# A minibinder on the helical face of AlkR

The binder covers a mostly helical surface of AlkR, an HTH-type transcriptional regulator from Actinomycetes, where aromatic and aliphatic side chains lie among polar and charged ones. All structures and changes in binding here come from computation, not experiment.

Target sequence: MSRRSFARHFRSATGTSPHAWLRDQRLSLAEELLETTGLSIEQIATRVGYRHAAILREQFAARRGVSPSAYRRTFRRA

Starting binder sequence: MEEFERELKRLIRKYIGNPDGSDEALKDLIKYAEKLKKEYPELKDKLDELVELAKKEKDKDPDGPIFALAVLQYMYVKAKKAAQ

Predicted complex (target, then binder):
């Protein structure tokens, strides 16, 4: 019944915690959209479940060390 | 069976992008858990437990059904691999 029981089950199945998994999925989808589409940062934020582009920018930078726009530029110059 | 896996992946991505879809995600979880029980009857008890845990987690975290869909996908992949 406890949160420990669900979280243990989730970790056993997926290898991570539920909220860490969700954050990783959102950022991975954002990376894919940055690489493969011309969607604005605002459109991407909405598509992947962030309320504002600022949140995407913060979490993306924390993960990748660069802004979403800078990340996208590296794929335009392949 | 690859269609089932693709449908689950699409549903997970749909609900990741729409955090307000908790009730719909739970309905889809129940629907796809029933489908998986028909294909893999040996999973019935674990799938019933998963659905009950998702209902309780939804009360505490609206993303609970999304997390359960991820577990469902993992269970399907594991069961398919064991059957090959």
């Amino acid at each position: 019944m406890s949160r420990r029981s669900f979280a243990r089950h989730f970790r056993s199945a997926t290898g991570t915690s539920p909220h860490a998994w969700l954050r990783d999925q959102r950022l991975s989808l954002a990376e894919e959209l940055l690489e493969t589409t011309g969607l604005s940062i605002e459109q991407i934020a909405t598509r992947v479940g962030y309320r504002h582009a600022a949140i995407l920018r913060e979490q993306f930078a924390a993960r990748r060390g660069v802004s979403p726009s800078a990340y996208r530029r590296t794929f335009r110059r392949a | 069976m690859e269609e089932f896996e693709r449908e689950l992946k699409r549903l997970i991505r749909k609900y990741i992008g729409n955090p307000d879809g908790s009730d719909e995600a739970l309905k889809d979880l129940i629907k796809y858990a029933e489908k998986l029980k028909k294909e893999y009857p040996e999973l019935k008890d674990k799938l019933d437990e998963l659905v009950e845990l998702a209902k309780k987690e939804k009360d505490k975290d609206p993303d609970g059904p999304i997390f359960a869909l991820a577990v469902l996908q993992y269970m399907y992949v594991k069961a398919k691999k064991a059957a090959q």

Each mutant is built from and compared with the incumbent, the best design so far. Mutations are always in the binder, and target residues are marked as such.

## Helix 4 and its surroundings

Phe67, on helix 4, rests against target Phe6, Phe10, Pro18, His19, Trp21 and Leu22, while Lys60 grazes target Ser2 and Arg3. What do Lys60Arg and Phe67Asn do? The modelled interface deteriorates, and no reliable pose emerges. A small polar amide probably suits this hydrophobic patch poorly.

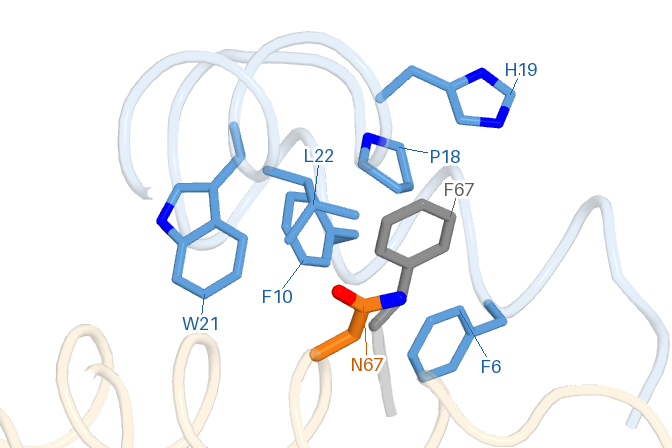
Phe67Asn beside target Phe6, Phe10 and Trp21, with the old side chain gray, the new one orange and target residues blue. Only one of the repeated predictions is pictured each time, with dashes for its possible hydrogen bonds; the text follows the consensus of the predictions, so the two can differ.

Gly17, on helix 1, skims target residues Thr46 to Gly49; Ala70 meets target Phe10 and Trp21, and Tyr74 target Ala13. How do Gly17Leu, Ala70Leu and Tyr74Phe fare? They are expected to hurt, leaving the binder's placement uncertain. Either leucine may crowd a space that held a tiny residue.

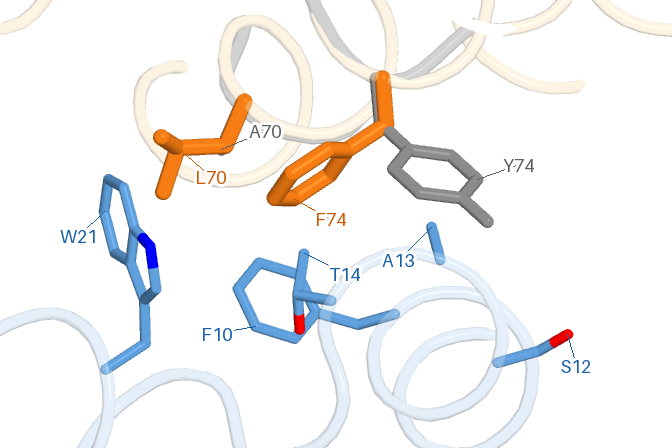
Tyr74Phe and Ala70Leu, laid onto the earlier pose, near target Phe10, Ala13 and Trp21.

Ile66 lies against target Trp21, beside Phe67's patch. What follows from Ile66Val with Phe67Ala? The modelled interface deteriorates, with no dependable pose. Trimming both probably leaves hydrophobic surface uncovered.

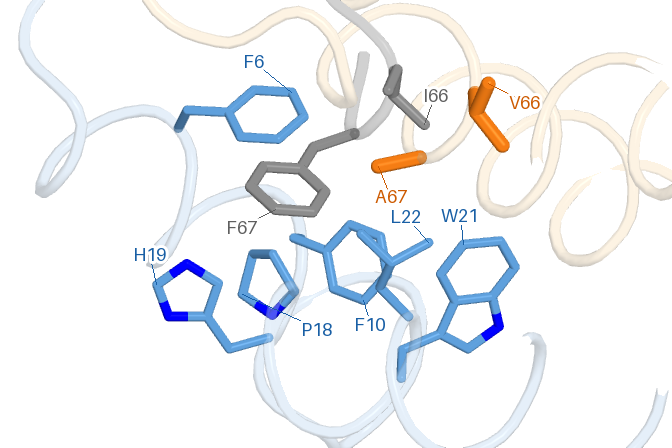
Phe67Ala and Ile66Val with target Phe6, Phe10 and Trp21.

What about Pro19Glu, in a loop lacking steady contact, with Phe67Tyr on the aromatic patch and Tyr74Ala at target Ala13? The modelled interface holds about level, and the incumbent stays. Tyr67 keeps the old partners except target His19, Ala74 still reaches target Ala13, and Glu19 finds no partner. Retaining a ring at 67 seems to preserve the packing.

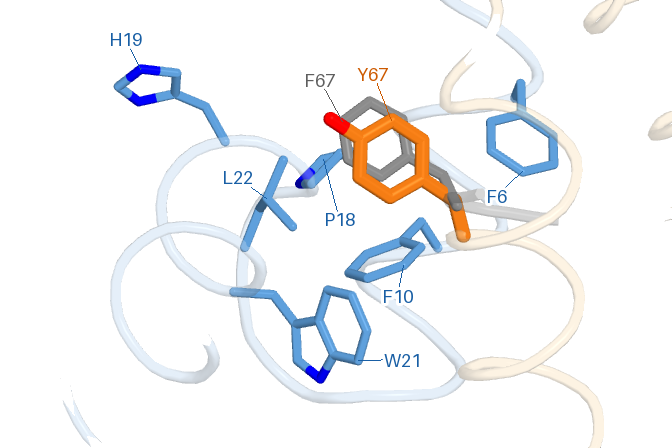
Phe67Tyr among target Phe6, Phe10, His19 and Trp21.

Arg13 forms a salt bridge with target Glu32, Gly17 brushes the target's Gly49 loop, and Tyr74 touches target Ala13. What is the effect of Arg13Asn, Gly17Trp and Tyr74Met? The trio is expected to hurt. No convincing pose remains, perhaps because tryptophan is too bulky here, though the salt bridge is also sacrificed.

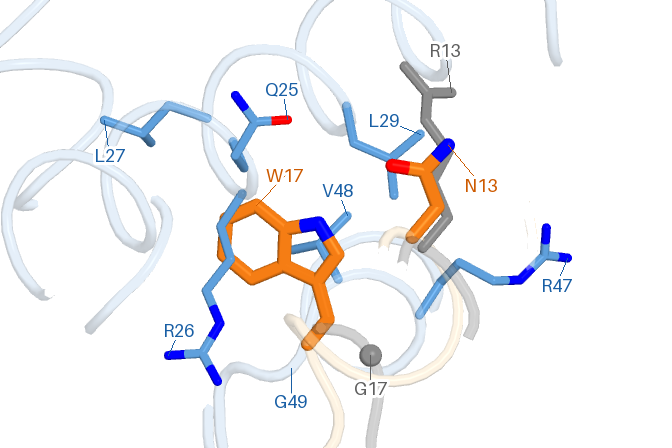
Gly17Trp and Arg13Asn, laid onto the earlier pose, near target Leu29, Arg47 and Val48.

Gly64 only grazes target Phe6, while Ala70 sits on target Phe10 and Trp21. What do Gly64Gln and Ala70Val bring? The modelled interface improves greatly, making this mutant the incumbent. Both positions keep their partners, and valine plausibly fills the space by the rings better, although its effect is not isolated. Elsewhere, Ile16 reaches target Trp21, Pro19 meets target Gly49, and Glu49 hydrogen-bonds to the backbone of target Met1.

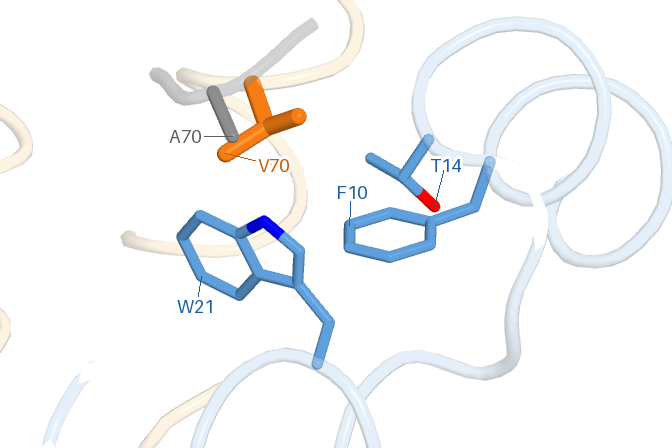
Ala70Val beside target Phe10, Thr14 and Trp21.

## The edges of the site

Gly17 lies lightly against target Val48 and its neighbors, and Lys56, on helix 3, has no steady partner. How do Gly17Asn and Lys56Arg perform? They are expected to help, and both are carried forward. Asn17 packs against target Val48 and hydrogen-bonds to its backbone, while Arg56 replaces Glu49 in bonding to the backbone of target Met1. Either new bond might contribute, and the gain comes despite losing Arg13's salt bridge.

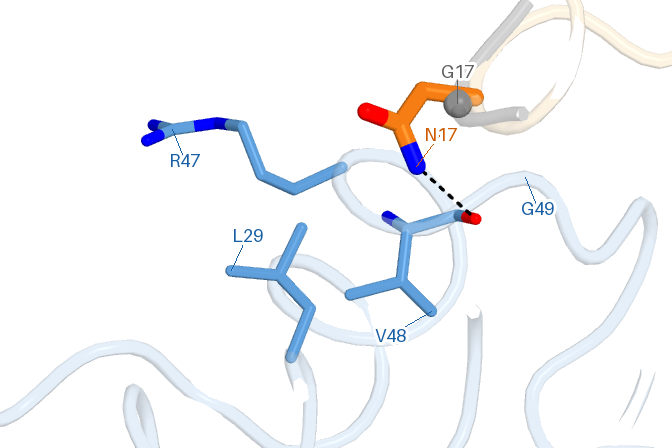
Gly17Asn near target Arg47, Val48 and Gly49.

Pro19 now touches target Gly49 and Arg51, and Glu57 makes a salt bridge with target Arg3. What happens with Pro19Ala and Glu57Gln? The modelled interface deteriorates. Ala19 loses contact, neutral Gln57 scarcely reaches target Arg3, and Ile16 loses several interactions. These losses apparently outweigh Arg13's restored salt bridge.

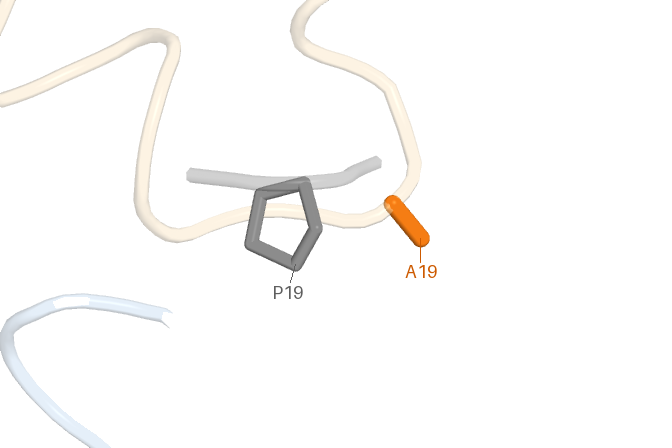
Pro19Ala, with the old binder laid onto the new pose and no target residue close enough to draw.

Gln73 has no lasting contact, while Tyr74 covers target Ser12 and Ala13. Do Gln73Arg and Tyr74Gln matter? Little change is expected, so neither is kept. Arg73 stays unengaged and Gln74 retains target Ala13, suggesting a tolerant edge.

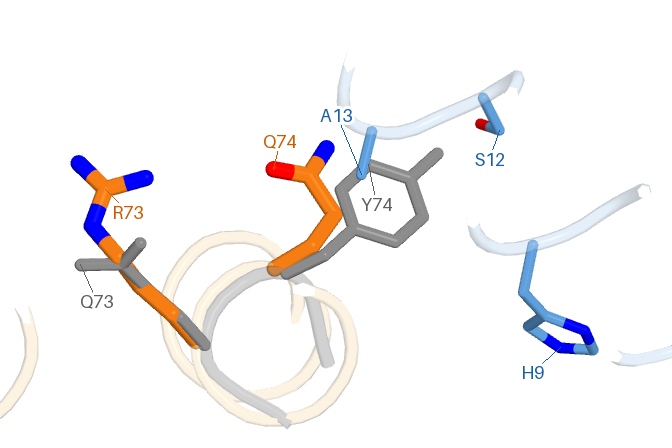
Tyr74Gln and Gln73Arg near target His9, Ser12 and Ala13.

## The target's N-terminus and Trp21

Leu53 packs against target Met1 and Phe6, Lys60 sits near the like charge of target Arg3, and Gln64 grazes target Phe6. What comes of Leu53Ile, Lys60Asp and Gln64Ile? The modelled interface deteriorates sharply. Ile53 loses target Met1, Asp60 finds no partner, Ile64 hardly touches, and Ile16 again sheds contacts. Poorer packing may outweigh any relief of repulsion.

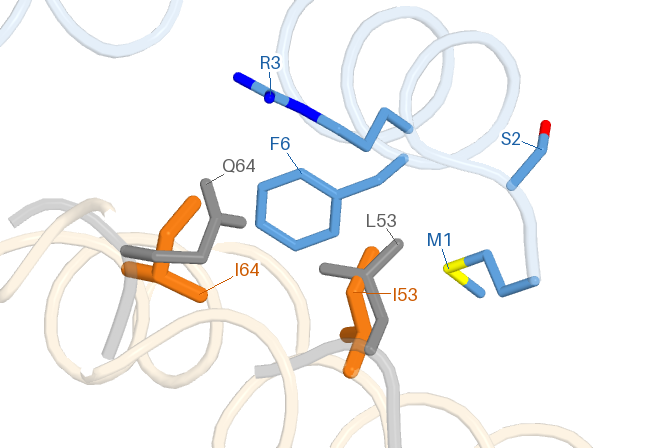
Leu53Ile and Gln64Ile with target Met1, Arg3 and Phe6.

Ile16 lies on target Trp21, Leu22 and Gln25, its backbone hydrogen-bonded to target Arg26, while Glu57 pairs with target Arg3. How do Ile16Met and Glu57Ala turn out? They are expected to hurt considerably. Met16 misses target Trp21, Ala57 loses target Arg3, and Asn17's hydrogen bond disappears. Weakening two separate anchors probably loosens the fit.

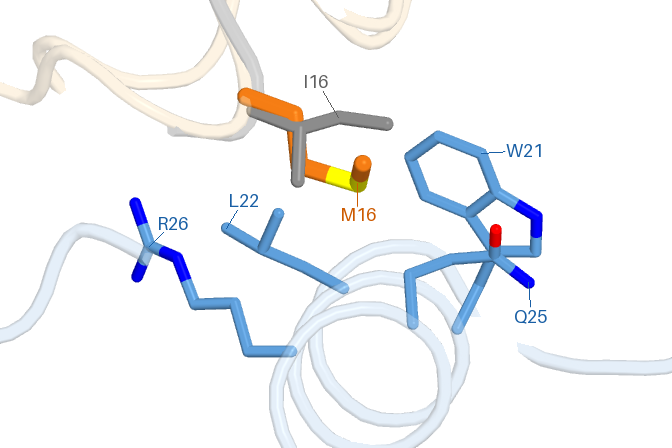
Ile16Met beside target Trp21, Leu22, Gln25 and Arg26.

Asn17 bonds to the backbone of target Val48, whereas Glu39, on helix 2, has no steady contact. What do Asn17Gly and Glu39Lys change? The modelled interface is essentially unchanged, and the incumbent stands. Gly17 merely skims the target and Lys39 stays unengaged. Asn17's bond therefore looks dispensable, hinting that Arg56 mattered more in their joint gain.

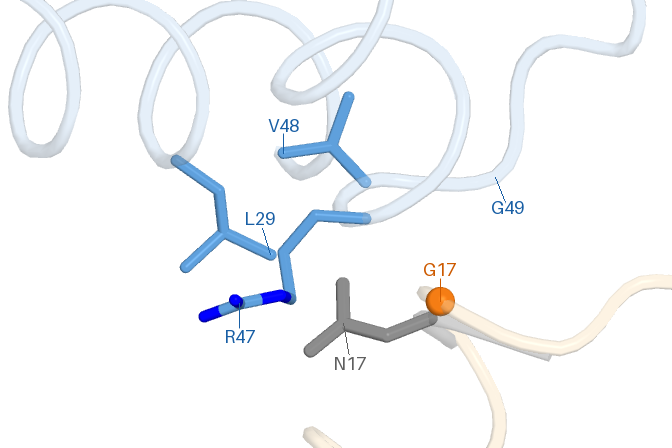
Asn17Gly near target Leu29, Val48 and Gly49.

Glu2 has no target partner, Asn17 holds target Val48, and Ile66 now only brushes target Trp21. What results from Glu2Asp, Asn17Gly and Ile66Leu? The modelled interface improves, and this mutant becomes the incumbent. Leu66 packs against target Trp21, Gly17 gives up the hydrogen bond, and Asp2 makes no contact. Leucine's closer fit to the ring is the likeliest cause, though it is never tested alone.

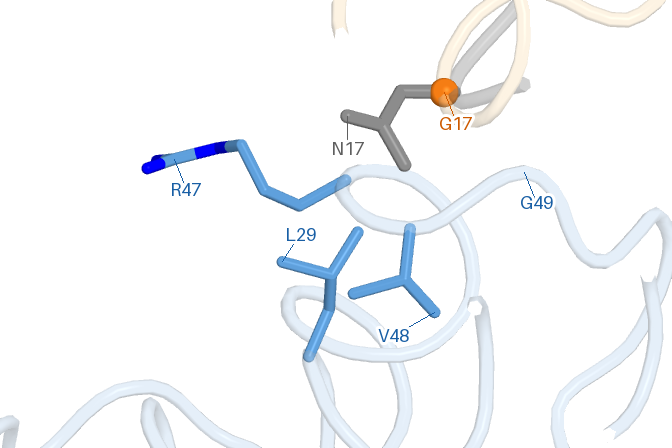
Asn17Gly with target Arg47, Val48 and Gly49.

## Across helices 1, 3 and 4

Glu49 touches target Met1, and Tyr74 target Ser12 and Ala13. What is the effect of Glu49Lys and Tyr74Arg? They are expected neither to help nor to hurt appreciably, and are not kept. Lys49 still meets target Met1, while Arg74 packs against target Ala13 and bonds to its backbone. At an exposed edge, that bond may simply replace one with water.

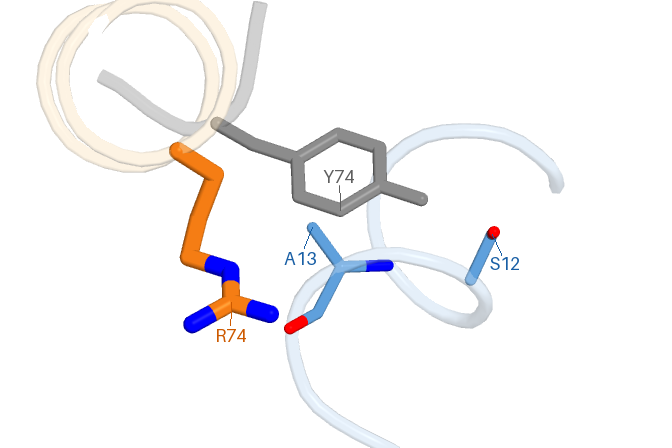
Tyr74Arg beside target Ser12 and Ala13.

Gln64 skims target Phe6, and Phe67 spans the aromatic patch. How do Gln64His and Phe67Val fare? The modelled interface deteriorates severely, with no trustworthy pose. Valine is hydrophobic but probably too small to stand in for a ring.

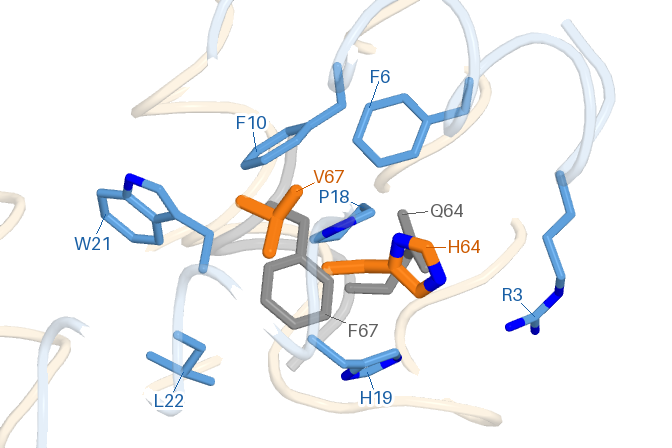
Phe67Val and Gln64His near target Phe6, Phe10 and Trp21.

Leu53 contacts target Met1 and Phe6, and Val71 target Phe6, His9 and Phe10. What do Leu53Asn and Val71Leu do? The pair is expected to hurt. Leu71 keeps its partners, but Asn53 scarcely touches its own, and Leu50 slips off target Phe6. Lost hydrophobic cover on helix 3 is a plausible cause.

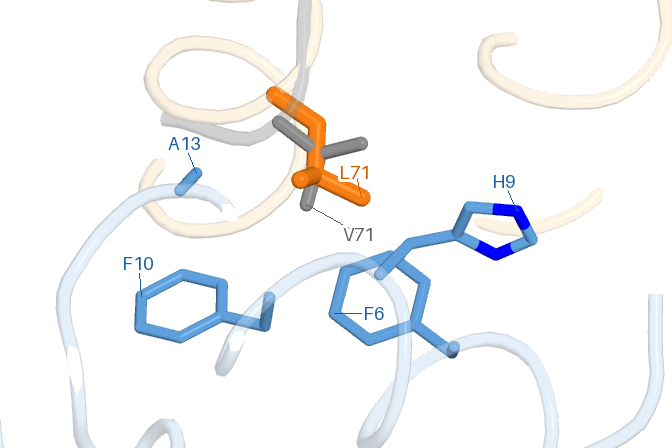
Val71Leu against target Phe6, His9 and Phe10.

Ile16 packs against target Trp21, Leu22 and Gln25, while Lys46 grazes target Met1. What follows from Ile16Ser and Lys46Asn? The modelled interface deteriorates. Asn46 remains marginal, and Ser16 keeps only the backbone bond to target Arg26, suggesting that isoleucine's side-chain packing matters.

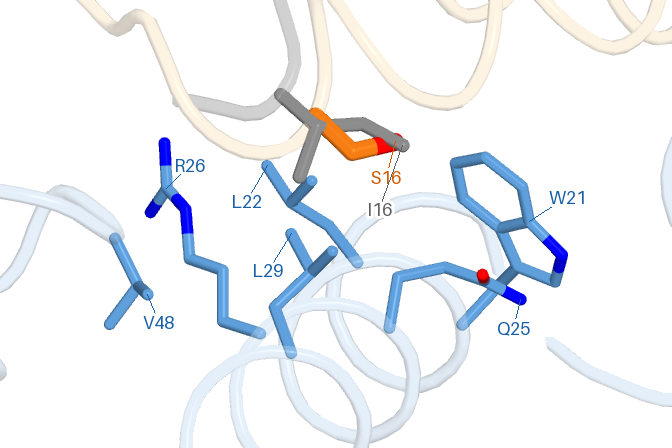
Ile16Ser near target Trp21, Leu22, Gln25 and Arg26.

## What this surface wants

The best design carries Glu2Asp, Lys56Arg, Gly64Gln, Ile66Leu and Ala70Val, with position 17 back to glycine. Its modelled interface is confidently placed and greatly improved over the start.

Final binder sequence: MDEFERELKRLIRKYIGNPDGSDEALKDLIKYAEKLKKEYPELKDKLDELVELAKREKDKDPDQPLFALVVLQYMYVKAKKAAQ

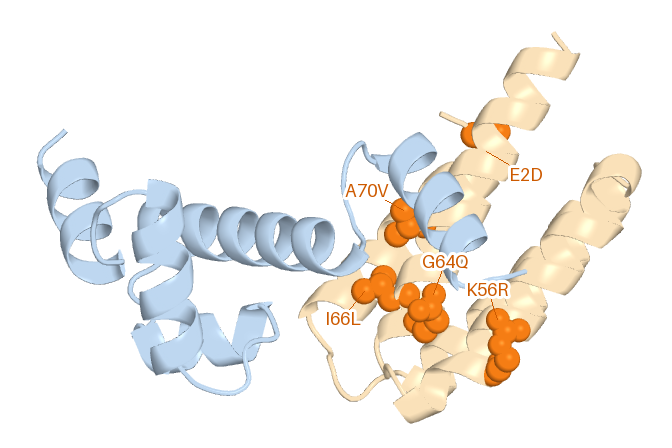
The final complex, with the target pale blue, the binder pale orange and side chains that differ from the start as orange spheres.

Because mutations came in groups, individual preferences are inferences. The predictions favor an aromatic ring at binder position 67, phenylalanine or tyrosine, over target Phe6, Phe10 and Trp21. Around it they favor closely fitted aliphatic side chains: Val70 on target Phe10 and Trp21, Leu66 and Ile16 on target Trp21, and Leu53 on target Met1 and Phe6. At the rim, they favor acidic Glu57 opposite target Arg3 and probably Arg56 at the backbone of target Met1, while position 74 tolerates varied side chains.

The predictions disfavor small or nonaromatic residues at 67, small polar ones at 16 or 53, bulky ones at 17, and removing the charge at 57.